# A minibinder on the surface of an SRPBCC family protein

The binder covers a surface made of a methionine-rich helical stretch, a few strand residues and the loops around them. This surface belongs to the target, an SRPBCC family protein from Bacteroidota, and the binder is a helical minibinder of 94 residues. All structures and interface rankings here are computed predictions, not measurements.

Target sequence: MTEIKSNKSCITMPISEVYAYLSVPANYEVLMPSTVRSFIATDDSATLDIQGLGSVVLAITERNEPTNIVMLPQNKVPFKFDLQWHLKSLSENETEVQAVINAELNFMMKMMAEKLLTDFLNVQVHKLSGHLK

Starting binder sequence: DEEEDLEETLEEFIEFFKGRFRRVFKVALRLFRRAKRRGRLNRAIMAAIRRILRRALAFIFGDADGVDDEDTRERILEELEEEVEELLEEVEED

Structure prediction before any mutation:
Amino acid sequence: MTEIKSNKSCITMPISEVYAYLSVPANYEVLMPSTVRSFIATDDSATLDIQGLGSVVLAITERNEPTNIVMLPQNKVPFKFDLQWHLKSLSENETEVQAVINAELNFMMKMMAEKLLTDFLNVQVHKLSGHLK
Amino acid sequence: DEEEDLEETLEEFIEFFKGRFRRVFKVALRLFRRAKRRGRLNRAIMAAIRRILRRALAFIFGDADGVDDEDTRERILEELEEEVEELLEEVEED
């Protein structure tokens, strides 16, 4: 299992509000890269259609309020992974966020994918921070 | 070791990817297996297949060097497929 972490970023918002935002799959639509052509959310899941590549259904499978959210793919994917958000209260109105992917990658894939996945997570954290201010 | 990882990865990618990517991966897997069976698996073949896998990952997770339109993606994939087909022909000729 390979752990890939974004940079930590600070959001000027109480941890309860950041957590509440990330607990709603529909809110993830604004974070998606341009390669996502279709986004459909339920209360617990999001279905992503990646143009010409495939489709992924991600579900929130753990809600550890207010510090942690875990999402898992519900359909077949090229490698097993989870996507997590980790939140830490820095003060009453400041929340530290970090995105994490844990993936089952063979050695070759780890060597090829680690930077790409790190950069991807950093973009997601950046988009979240910009959106929430 | 690396050969086993590469074959496994191609098999998983074929199951997930659609369209031209899937076709490219299928040709790449055939190249790998044919070259290995005939004792002609070499650095050029391994490098070509690794490049195809990296391109696929970049399309999903990264900025593919400003490649953000469908026509450019298809052209790049066509070039990769042609490269693999050429290598496959070389393995089969000798």

Each trial makes one or more substitutions in the parent sequence, the best design so far, and is compared with it.

## Helix 1 and the target's loops

What does E15D do in the binder's first helix? The design ranks about the same, so the parent sequence stays. Aspartate is one carbon shorter than glutamate but keeps both the negative charge and the salt bridge to target K76.

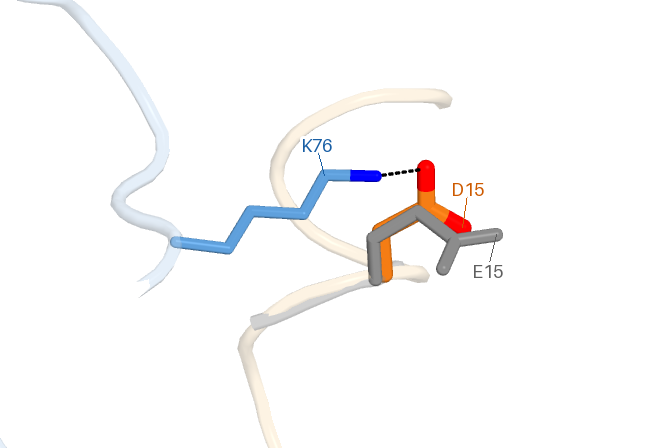
E15D beside target K76, with the old side chain in gray, the new one in orange and the target in blue. The close-ups each come from a single predicted structure, whose polar contacts are dashed; a bond that most other predictions lack is treated as absent in the text.

How does the neighboring substitution F16N fare? It ranks level with the parent sequence and is not kept. Phenylalanine lies against target G54, V56, V77 and P78. Asparagine touches K76, V77 and P78 and hydrogen-bonds to the V77 backbone, which may make up for the lost ring.

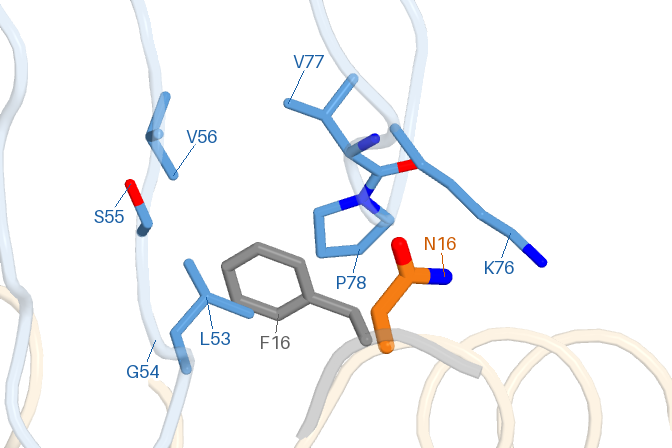
F16N with target G54, V56, K76, V77 and P78.

What happens with D5H+E12F+F16Y, all in helix 1? This trial ranks far worse. Histidine still touches target N106 but lacks the backbone hydrogen bond of D5. Binder F12 meets target V77 and P78, while Y16 trades G54 and V56 for L53 and K76. The lost bond or two rings crowding one loop could be responsible, but neither is tested alone.

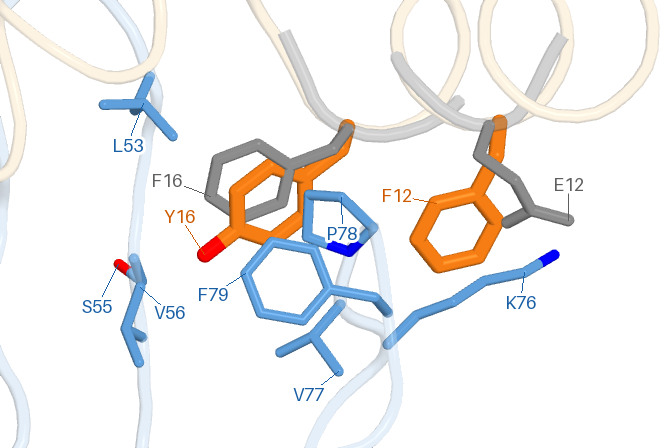
F16Y+E12F near target L53, K76, V77 and P78.

## Helix 3 and its surroundings

What follows from E2M+L53G+I60F, which spans helices 1 and 3? The design ranks better and becomes the parent sequence. Binder E2 and I60 only graze the target, whereas M2 rests on target F107 and F60 on I50 and G54. Glycine gives up most of binder L53's contact with target M108 and M112, but binder T9 and F13 now reach M112, and R50 reaches M108. Added nonpolar contact plausibly helps, though the three substitutions share the credit.

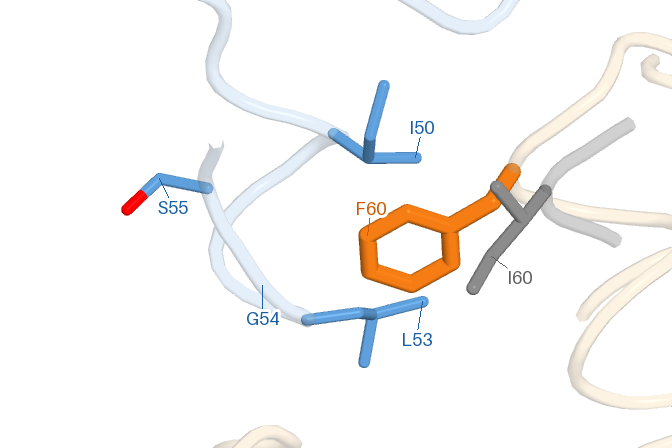
I60F with target I50, L53, G54 and S55.

What is the effect of L31A in helix 2? The ranking hardly moves, and leucine stays. Neither side chain has a lasting contact with the target, which probably explains the indifference.

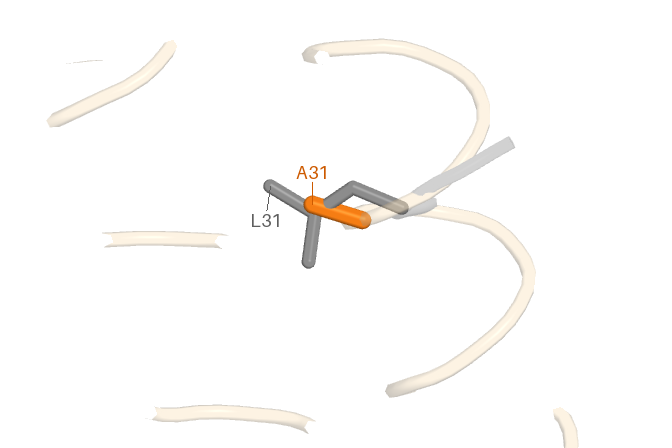
L31A, with no target residue close enough to be drawn.

How does E12M+L57M+F61W compare with the parent sequence? It ranks worse. In helix 1, M12 loses the salt bridge that E12 now makes with target K76. In helix 3, position 57 shifts from target M112 and A113 to L116, and tryptophan spreads across P33, T35, I50, L116, D119 and F120. Meanwhile binder D5 loses its hydrogen bonds to target N106 and F107. The large ring may displace the binder, although its effect is not isolated.

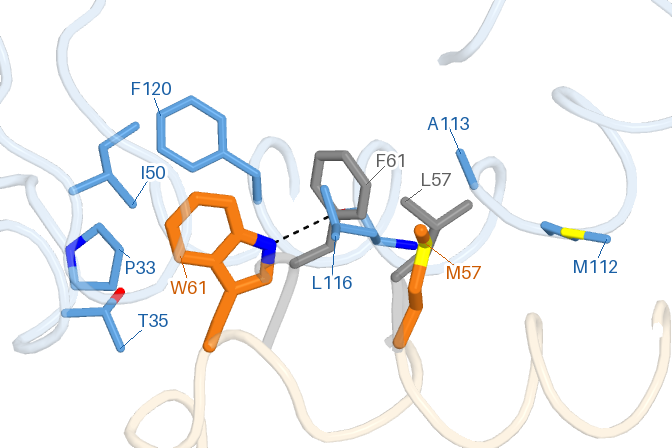
F61W+L57M, with the old binder laid onto the new pose, near target P33, T35, I50, M112, L116 and F120.

What does R54H+F61L do in helix 3? The pair ranks better and is carried forward. Histidine retains arginine's contact with target L116 and forms a hydrogen bond to the M112 backbone. Leucine sits against target L116 and F120, where phenylalanine met L117 and F120. A smaller nonpolar side chain may fit this helical face more easily, but either substitution could supply the gain.

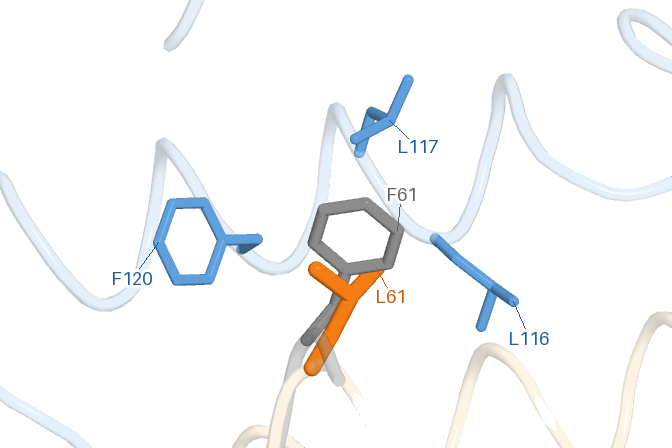
F61L beside target L116, L117 and F120.

What comes of K18Q, in the loop after helix 1? The rank is essentially unchanged, and lysine remains. Both residues make a backbone-to-backbone hydrogen bond with target L53, a bond that needs no particular side chain.

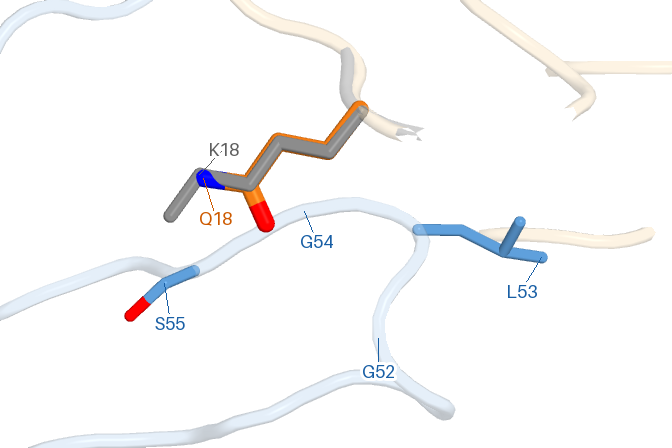
K18Q alongside target G52, L53, G54 and S55.

How does the design respond to R50V in helix 3? It ranks worse. Arginine lies along target M108, M111 and M112, while valine reaches only the latter two. Despite its charged tip, arginine has a long hydrocarbon stem, and that reach seems to suit this spread of methionines.

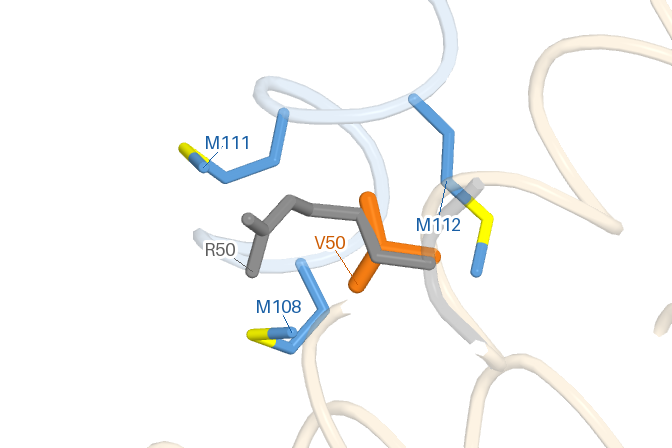
R50V with target M108, M111 and M112.

Where does I49V+H54R, in the same helix, leave the design? It ranks worse than the parent sequence, for reasons the contacts do not reveal. Position 49 only brushes target M112 either way, and arginine here matches histidine's hydrogen bond to M112 and its contact with L116.

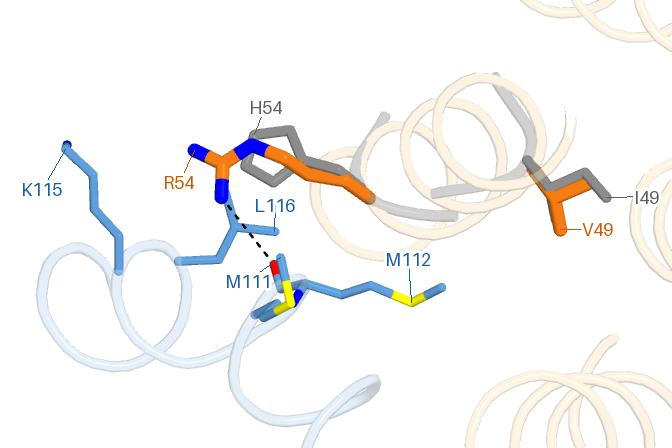
H54R+I49V near target M111, M112, K115 and L116.

## The target's helical face and the L53 strand

What does D63L do in the loop after helix 3? This substitution ranks better and enters the parent sequence. Aspartate has no steady partner, but leucine settles against target L116, D119 and F120, apparently extending the nonpolar patch around binder L61. Nearby, binder V67 gains contact with target T35, and D68 hydrogen-bonds to target S34.

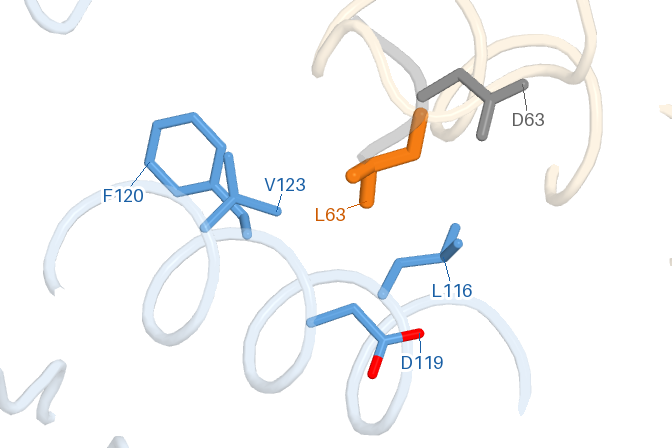
D63L with target L116, D119, F120 and V123.

What is the result of F13V in helix 1? The design ranks far worse. Phenylalanine spans target P78, M109 and M112, linking a loop to the helical face, whereas valine touches only P78. Binder D5 also loses its hydrogen bonds to target N106 and F107, and T9 leaves M112. The ring therefore appears to seat much of helix 1.

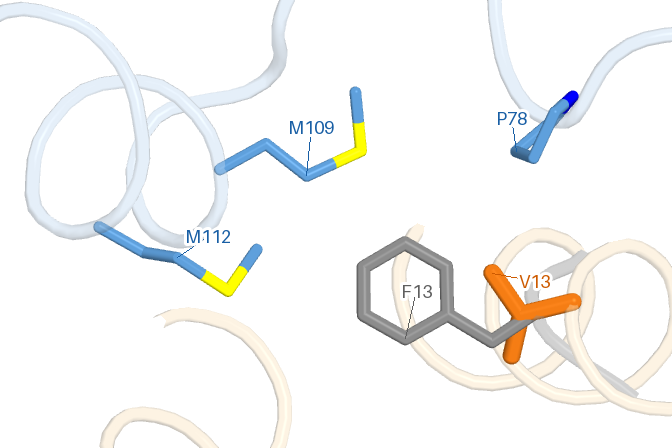
F13V beside target P78, M109 and M112.

How does R20F+F59L+L61Q, in helices 2 and 3, turn out? It ranks far worse than the parent sequence. R20 only skims target L53, and F20 finds no steady partner. L59 loses phenylalanine's contact with target L53, and Q61 keeps target L116 but loses F120. Weakening two nonpolar patches at once is a likely cause, though the share of each substitution is unknown.

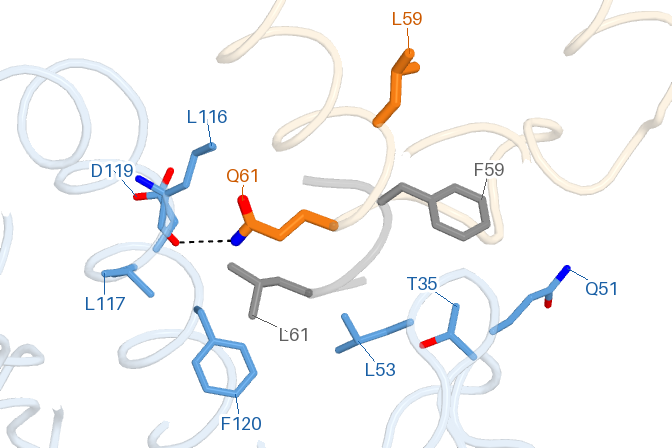
L61Q+F59L near target L53, L116, L117 and F120.

What happens with F17I+F21D+R50I? This trial ranks far worse, and the binder's placement is too uncertain for new contacts to be read. In the parent sequence, loop residue F17 grazes target L53, F21 in helix 2 rests on it, and R50 covers target M108, M111 and M112. A charge beside target L53 may be costly, as may a shorter side chain at binder position 50, in line with R50V.

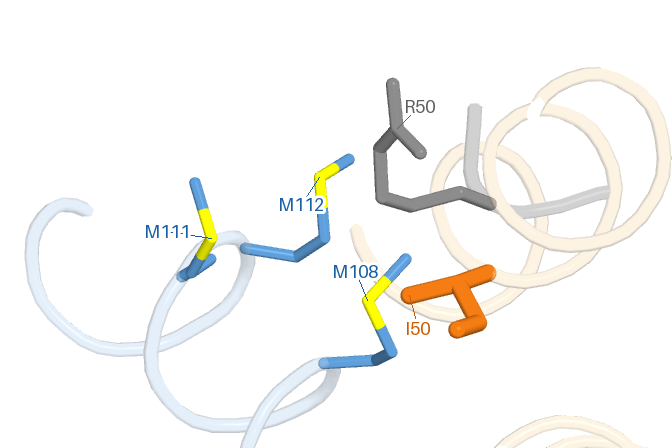
R50I with target M108, M111 and M112.

What does E12G+F21L change? The design ranks about the same and is not adopted. Glycine gives up the salt bridge to target K76 and most contact with P78, suggesting that these are dispensable at position 12. L21 maintains nonpolar contact with target L53, which binder L77 now touches too.

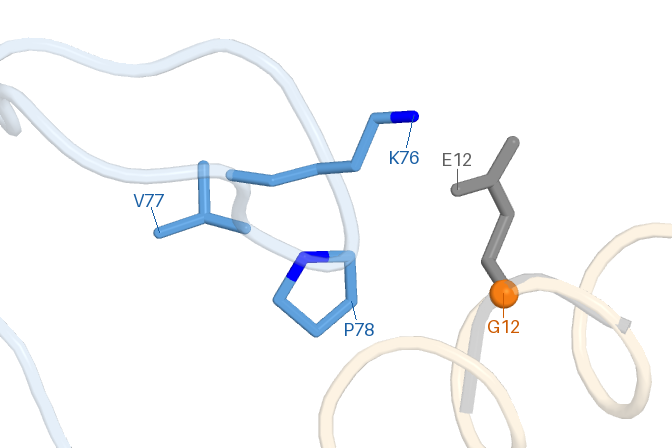
E12G near target K76, V77 and P78.

How does D5S+L6V+L63A fare? The combination ranks worse, so the parent sequence stands. In helix 1, serine keeps the hydrogen bond to target F107 but loses the one to N106, and V6 still touches M108. In the loop, alanine only brushes target L116 and leaves D119 and F120, while binder V67 loses target T35. This fits the benefit seen with D63L, though the helix 1 substitutions may also contribute.

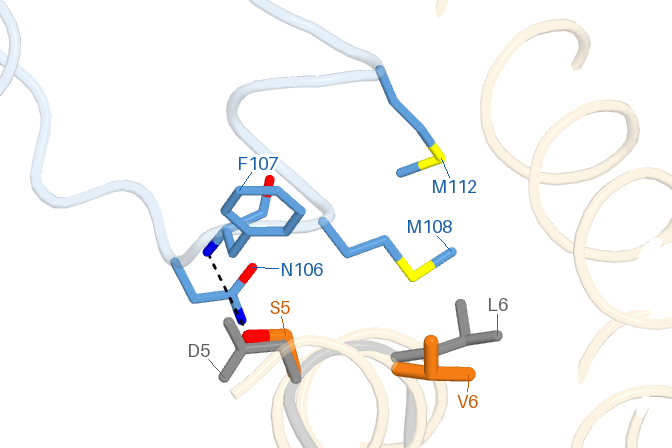
D5S+L6V beside target N106, F107, M108 and M112.

## The whole interface

The best design carries E2M+L53G+R54H+I60F+F61L+D63L. It ranks far better than the starting binder, and its interface is predicted with confidence.

Its sequence is: DMEEDLEETLEEFIEFFKGRFRRVFKVALRLFRRAKRRGRLNRAIMAAIRRIGHRALAFFLGLADGVDDEDTRERILEELEEEVEELLEEVEED

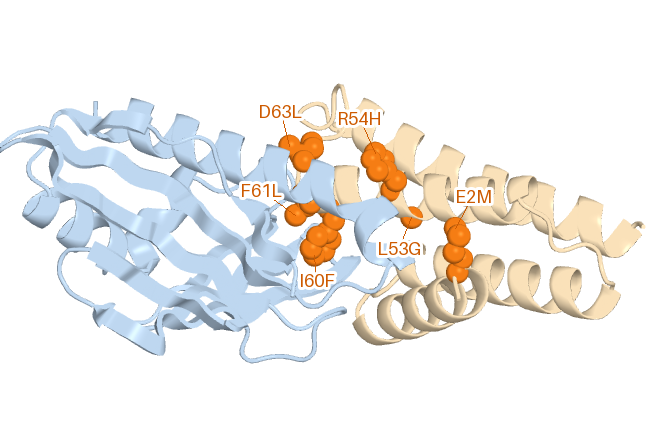
The whole final complex, with the target pale blue, the binder pale orange and the side chains that differ from the start as orange spheres.

The predictions favor broad nonpolar coverage of the target's helical face. The clearest evidence comes from single substitutions in the binder: a large ring at 13 bridging target P78, M109 and M112, a long side chain at 50 across the methionines, and leucine at 63 against target L116 and F120.

Combined substitutions give less certain support to binder M2 near target F107, H54 and L61 near L116, and F60 near I50. They also favor keeping nonpolar residues at binder positions 21 and 59 against target L53, along with the hydrogen bonds of binder D5. Positions 15, 16, 18 and 31 tolerate the single substitutions tried, and position 12 accepts glycine alongside F21L.

The predictions disfavor shortening binder F13 or R50. More tentatively, they argue against a charge at 21, alanine at 63, and either a polar or a very bulky side chain at 61.